Substitutions in a minibinder against a VOC domain-containing protein

The target is a VOC domain-containing protein from the Terrabacteria group.

Target sequence: MENKFELAHLGINTPDPESALELAKLLSLVFNLNPRHGQKSEFAGEYFECMKSPFLGENGHIAMRTPDLDAAVEELRGKGFAFKMETAAYTEDGKLKNIYLDDEFGGFAIHIMRG

Starting binder: SFFLSLLRRLTPVAERIKAGEDLPEQRRELDDMQRELDEAEAQGGIARNQFFIGNILIALVQALLERAERQQAQQ

Predicted complex (target, then binder):
Amino acid sequence: MENKFELAHLGINTPDPESALELAKLLSLVFNLNPRHGQKSEFAGEYFECMKSPFLGENGHIAMRTPDLDAAVEELRGKGFAFKMETAAYTEDGKLKNIYLDDEFGGFAIHIMRG
Amino acid sequence: SFFLSLLRRLTPVAERIKAGEDLPEQRRELDDMQRELDEAEAQGGIARNQFFIGNILIALVQALLERAERQQAQQ
Repeated sequence: MENKFELAHLGINTPDPESALELAKLLSLVFNLNPRHGQKSEFAGEYFECMKSPFLGENGHIAMRTPDLDAAVEELRGKGFAFKMETAAYTEDGKLKNIYLDDEFGGFAIHIMRG
Repeated sequence: SFFLSLLRRLTPVAERIKAGEDLPEQRRELDDMQRELDEAEAQGGIARNQFFIGNILIALVQALLERAERQQAQQ
């Protein structure tokens, strides 16, 4: 059985909150997007997440979403992928919400999120 | 930092290009920014990811400029 994966967003590392804000403003200006303030990031529309400090991935990260994250994790394990279990995030009711693959690809980390 | 200053310089250039204002000046500004980015990389004064992202952003604004120049040439 194959789980459906869709691209959710692209995370871009910046060195500090001021750079994250300015990058989100520039991308919003170029692509006519709505900027939005987040706790860890500044957003340009729904697709660009500008990180207020560097996180996993040299350049940033790619977020893939899937409706049944637990099943998708097991499918990817079956294909030989490992996960950074220390990155696992959970909803308030204890469901896995987000987790990173163990390796980086082309300078990007990849995480998979429920949705 | 150099990266922050680049971002802050690019925004008003993009604003002026979208307004169709002073396109030759915006082209010179973008050329200057590209040269400065390349010099910062050569001197080790910018992180690899910042250099990578900086190049992408300058290219995006250059593409915006090229479109604006074509539109003015068609008037």

All structures and outcomes here are computed, not measured, with binding predicted from a model's score for the interface.

1. L4->F replaces a leucine in the binder's first helix that lies against target E18 and E22. The mutant underperforms the starting design in silico. The model cannot place it reliably, so there are no new contacts to read, but a rigid ring may fit less well than leucine between the two glutamates.

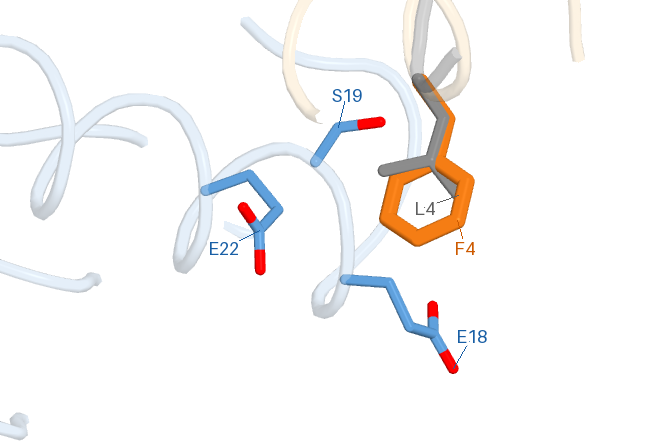
L4->F beside target E18, S19 and E22, with the old side chain gray, the new one orange and the target's residues blue. Dashes in these pictures mark polar contacts in a single prediction; the description keeps to bonds found in a majority of the models.

2. A14->V changes a helix 1 alanine that touches target L29. The modelled interaction gets stronger, and this becomes the working design. Valine keeps L29 and also reaches V30, so its two extra methyl groups probably fill space against this hydrophobic end of the target helix.

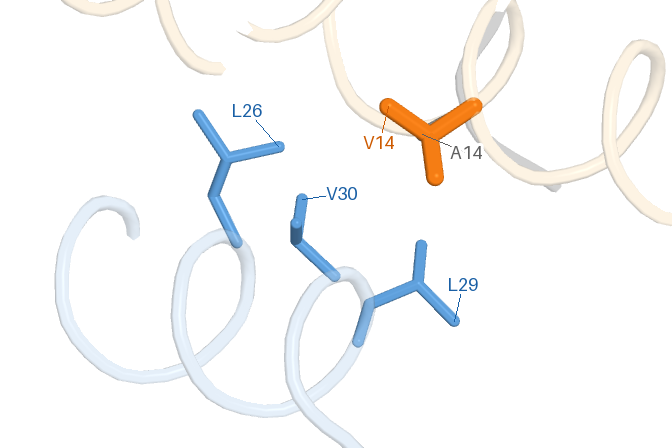
A14->V with target L26, L29 and V30.

3. Q74->A trims a glutamine at the end of binder helix 3 that has no lasting contact with the target. The score is essentially unchanged, and Q74 stays. Alanine makes no contact either, as expected this far from the interface.

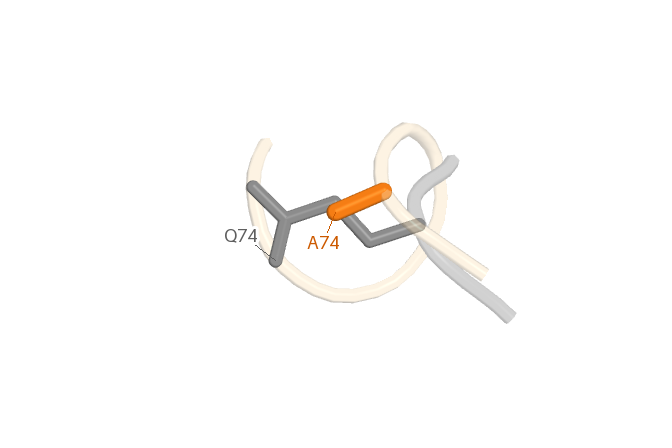
Q74->A, with no target residue near enough to draw.

4. F3->K/Q50->F/I53->H alters three binder positions: F3 rests on target P15 and S19, Q50 grazes P15, and I53 meets I12. The mutant is far inferior by the score and is dropped. No dependable complex emerges. Replacing two hydrophobic contact residues with polar ones is a plausible cause, though the three effects cannot be separated.

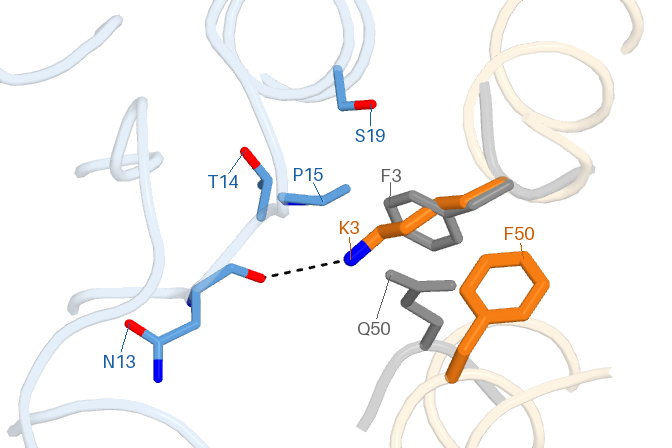
F3->K and Q50->F with target N13, T14, P15 and S19.

5. M33->I/E41->H/G54->S changes two residues in binder helix 2 and one in helix 3, none in steady contact with the target. The combination is predicted to strengthen binding, and all three are carried forward. The new residues also stay clear of the target, so contacts do not explain the gain. Losing a flexible glycine might steady helix 3, but that substitution is not tested alone.

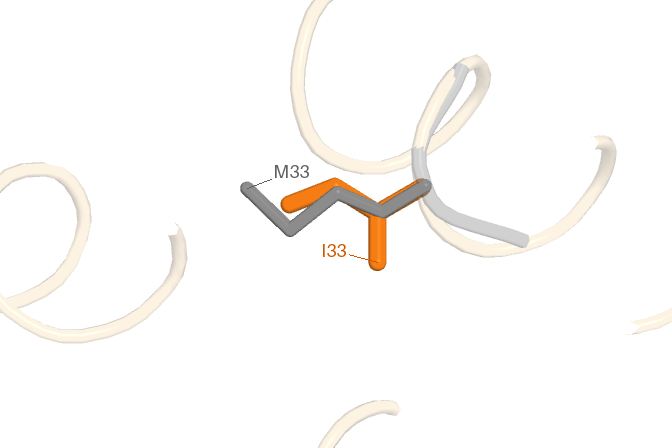
M33->I, with no target residue within drawing range.

6. P24->A/A47->P/Q71->E removes a proline from binder helix 2, adds one to the loop before helix 3, and puts a charge late in helix 3. None of the old residues holds a target contact. This mutant outperforms the working design in silico and replaces it. Again no contact appears at these positions. The benefit may lie in the binder's own fold, since proline is generally better suited to stiffening a loop than to sitting in a helix.

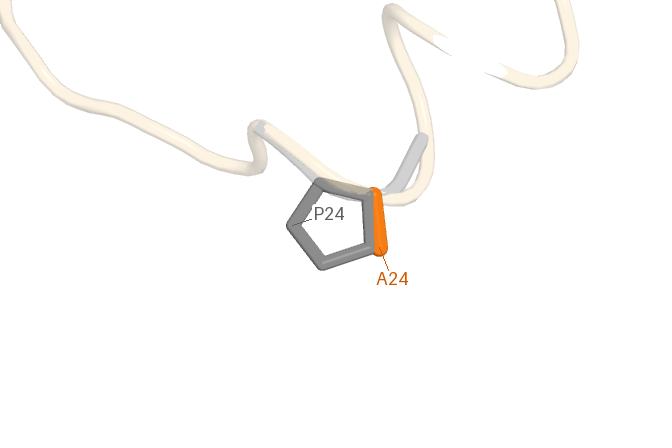
P24->A, which has no target residue close enough to show.

7. L7->Y/Q50->R replaces the binder leucine nestled among target S19, E22 and L23, along with the glutamine that brushes P15. The modelled interaction gets much weaker, and neither substitution is kept. The binder's placement is too uncertain to assign contacts. Tyrosine may be too bulky for the leucine's site, but the arginine could equally contribute.

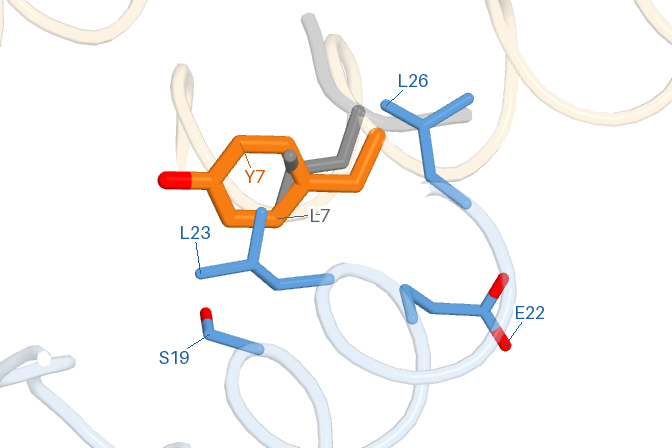
L7->Y with target S19, E22, L23 and L26.

8. V14->A restores the original alanine where binder V14 touches target L29 and V30. The reversal is predicted to weaken binding, so valine stays. Alanine reaches only L29, and binder L60 loses its own contact with V30. This mirrors mutant 2 and supports the idea that valine completes a small hydrophobic cluster.

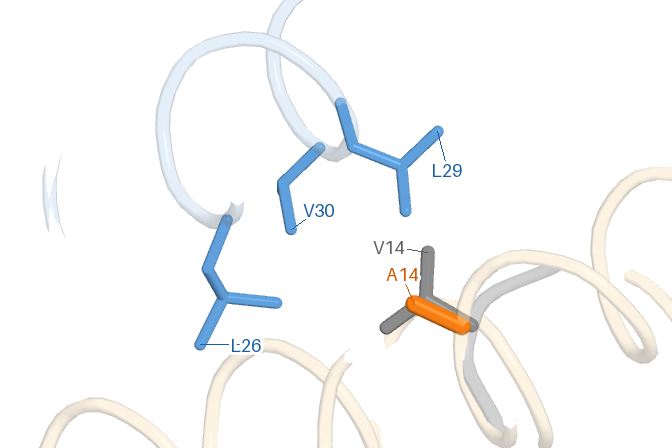
V14->A against target L26, L29 and V30.

9. P12->A/R67->Q changes a proline in binder helix 1 and an arginine in helix 3, neither in regular contact with the target. The mutant is superior by the score and becomes the working design. The new residues make no contact themselves, but binder T11 gains a hydrogen bond to target E22. Removing the neighboring proline may let helix 1 settle more regularly against the target, although R67->Q could share the credit.

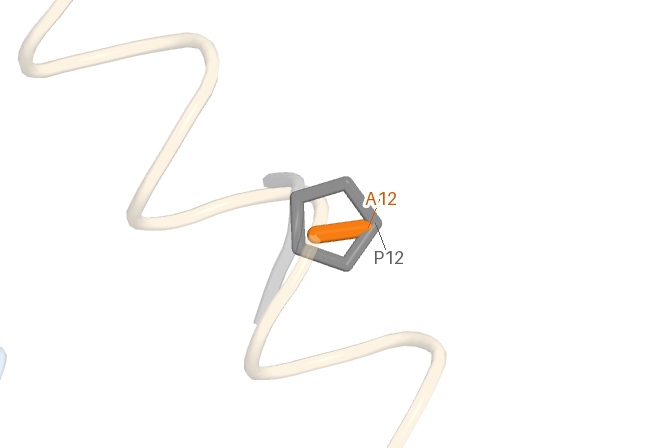
P12->A, with no target residue near enough to appear.

10. F3->W enlarges the binder ring that now lies across target T14, P15 and S19. Predicted binding is about level, and phenylalanine is retained. Tryptophan touches the same three residues, suggesting that this site accepts either aromatic and offers little for the extra size.

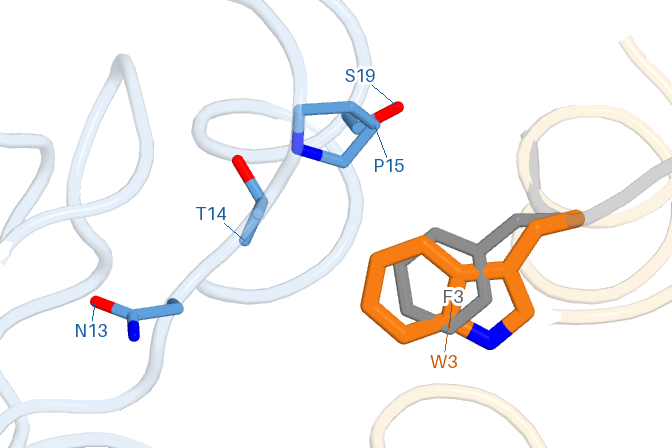
F3->W with target N13, T14, P15 and S19.

11. H41->E returns a helix 2 position with no steady target contact to its starting residue. The score hardly moves, and H41 remains. Glutamate makes no contact either. The gain in mutant 5 therefore more likely comes from M33->I, G54->S or both.

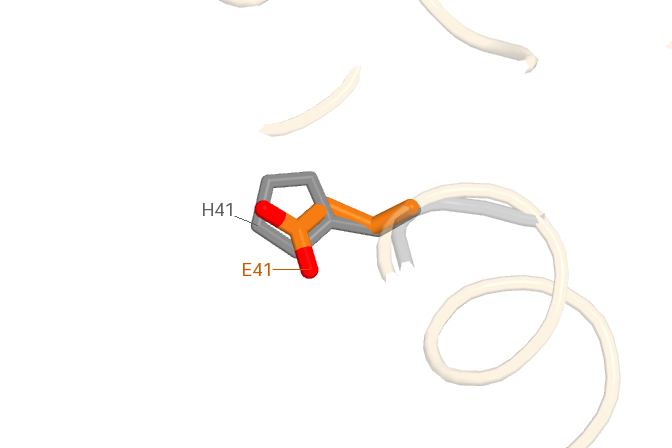
H41->E, with no target residue in range.

12. T11->D/K18->E/L60->I changes three binder contact residues. T11 hydrogen-bonds to target E22 and touches K25. K18 leans on L29 and hydrogen-bonds to its backbone and to N32, while L60 meets V30 and F31. The mutant underperforms by a wide margin in silico and is discarded. D11 contacts L26 and bonds to its backbone, but brings a negative charge close to E22. E18 of the binder loses both hydrogen bonds and only skims L29, and I60 loses F31. Charge repulsion and lost contacts together probably outweigh a new salt bridge from binder R8 to target E22.

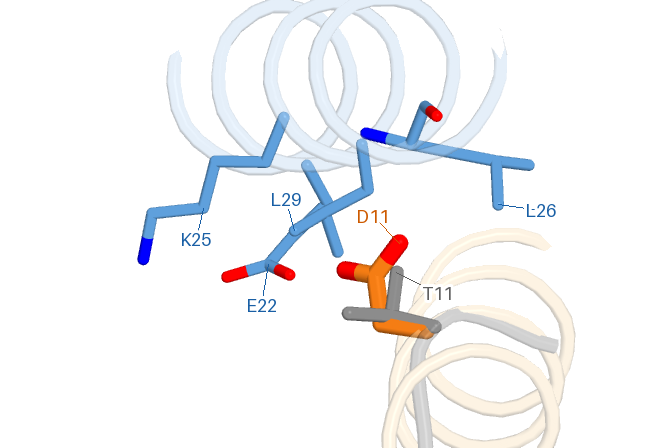
T11->D with target E22, K25, L26 and L29.

13. A12->P/V14->A/Q50->D acts on binder A12, which has no steady contact, V14, whose steady partner is now just target L29, and Q50, at the edge of P15. Predicted binding weakens sharply, and the working design stands. A14 still touches L29 and D50 still grazes P15, but binder T11 loses its bond to E22, consistent with proline disturbing helix 1. Binder N49 leaves target E58 and N59 to bond with the N13 backbone, and binder R48 gains a hydrogen bond to N59. Undoing two previously adopted substitutions probably contributes, while the aspartate's share is unknown.

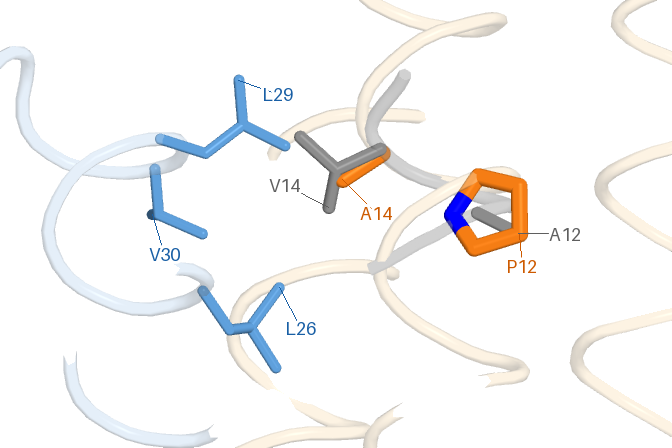
V14->A and A12->P with target L26, L29 and V30.

14. L7->N/N49->R/Q50->W replaces binder L7, set against target S19, E22 and L23; N49, against E58 and N59; and Q50, just reaching P15. By the score the mutant is greatly inferior, and it is set aside. N7 retains only E22, R49 makes glancing contacts, and binder F52 loses target F108. W50 spreads over target N13, T14, P15 and P54, and binder R8 forms a salt bridge with E18. These additions apparently cannot make up for disrupted packing in both helices.

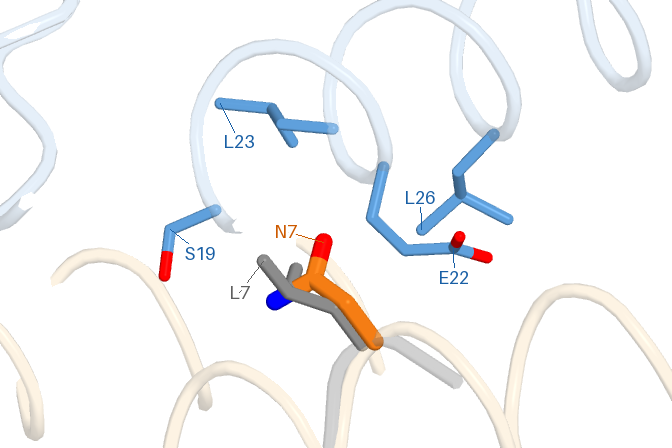
L7->N with target S19, E22, L23 and L26.

15. L10->M/V14->L/L57->R alters the binder's hydrophobic face, where L10 touches target L26, V14 touches L29, and L57 touches L23 and L26. The modelled interaction becomes far weaker, and nothing is carried forward. The model finds no trustworthy binding arrangement. Burying arginine against two leucines is the likeliest problem, so this says little about methionine or leucine individually.

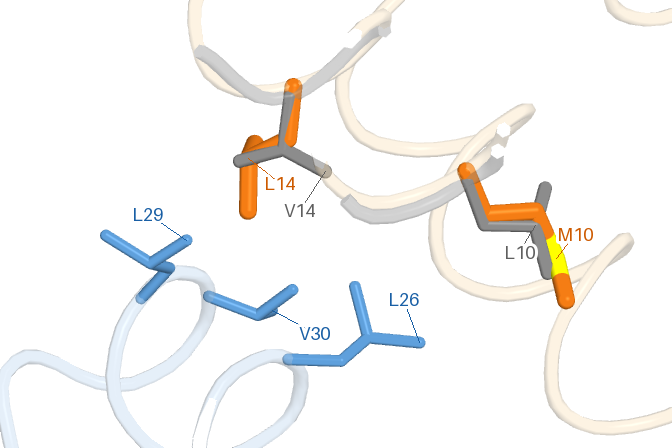
V14->L and L10->M, overlaid on the earlier design's pose, with target L26, L29 and V30.

16. V14->A/N55->D/A63->I shortens the binder valine on target L29 and changes two helix 3 residues that lack steady contacts. The mutant underperforms in silico and is not adopted. A14 keeps L29, D55 and I63 stay off the target, and binder F52 loses F108. Since V14->A alone is already unfavorable, it may account for the decline.

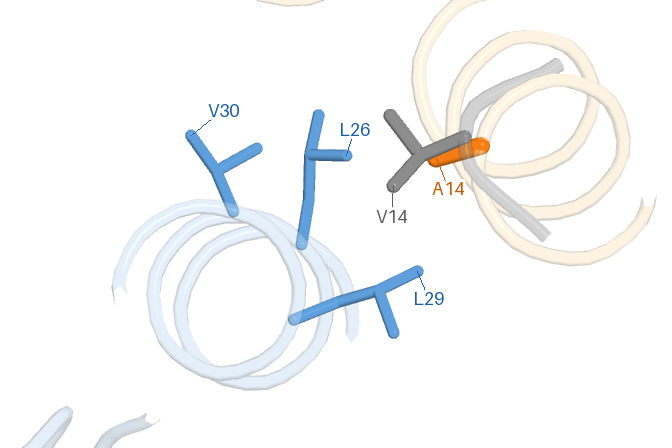
V14->A near target L26, L29 and V30.

17. L7->Y/R8->Q/K18->I changes three residues along binder helix 1. L7 contacts target S19, E22 and L23, R8 lies against E22, and K18 touches L29 and bonds to its backbone and N32. The set is predicted to weaken binding greatly and is dropped. Y7 and Q8 keep their predecessors' partners, but I18 touches L29 without either hydrogen bond, and binder F3 loses T14, P15 and S19. Tyrosine may push the start of the helix away just as its other end loses a polar anchor.

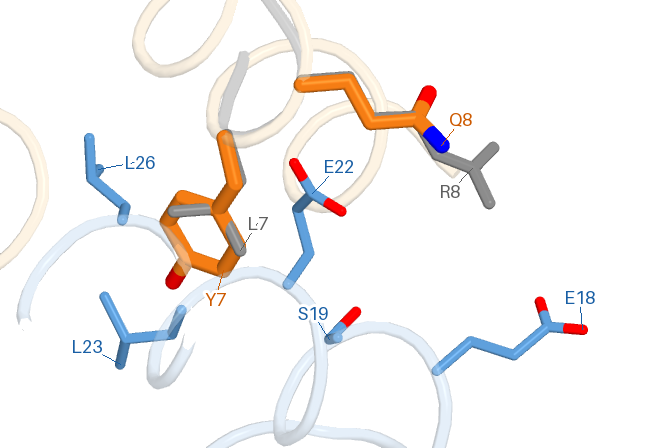
L7->Y and R8->Q with target E18, S19, E22, L23 and L26.

The best design overall is mutant 9, which carries P12->A/A14->V/P24->A/M33->I/E41->H/A47->P/G54->S/R67->Q/Q71->E. It is far superior to the start by the score, and its interface is predicted with confidence.

Final binder: SFFLSLLRRLTAVVERIKAGEDLAEQRRELDDIQRELDEAHAQGGIPRNQFFISNILIALVQALLEQAEREQAQQ

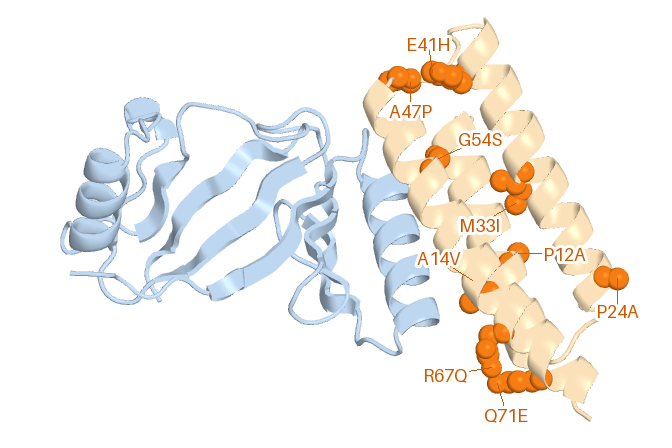
The final complex, with the target pale blue, the binder pale orange and side chains that differ from the start as orange spheres.

The predictions favor a hydrophobic face, built from binder helices 1 and 3, that covers target L23, L26, L29, V30 and F31. Leucines at binder positions 7, 10, 57 and 60 supply most of it, and valine beats alanine at 14, the best isolated preference. Position 3 accepts phenylalanine or tryptophan over target P15, while position 4 prefers leucine to phenylalanine. Binder I53 covers target I12, and F52 meets N59 and F108.

Around this core, the modelled interface uses polar side chains. Binder T11 bonds to target E22, and K18 to the L29 backbone and N32. Binder E15 and R48 form salt bridges with target K25 and E58, with N49 lying against E58 and N59. Away from the interface, the favored designs lack proline at 12 and 24 and glycine at 54, possibly giving steadier helices.

The predictions argue against polar or charged residues in the hydrophobic face, tyrosine at 7, an acid beside target E22, and giving up the hydrogen bonds of K18. Every mutant that replaces Q50 also fares badly. These warnings all come from combined substitutions, so the blame on any single one remains an inference.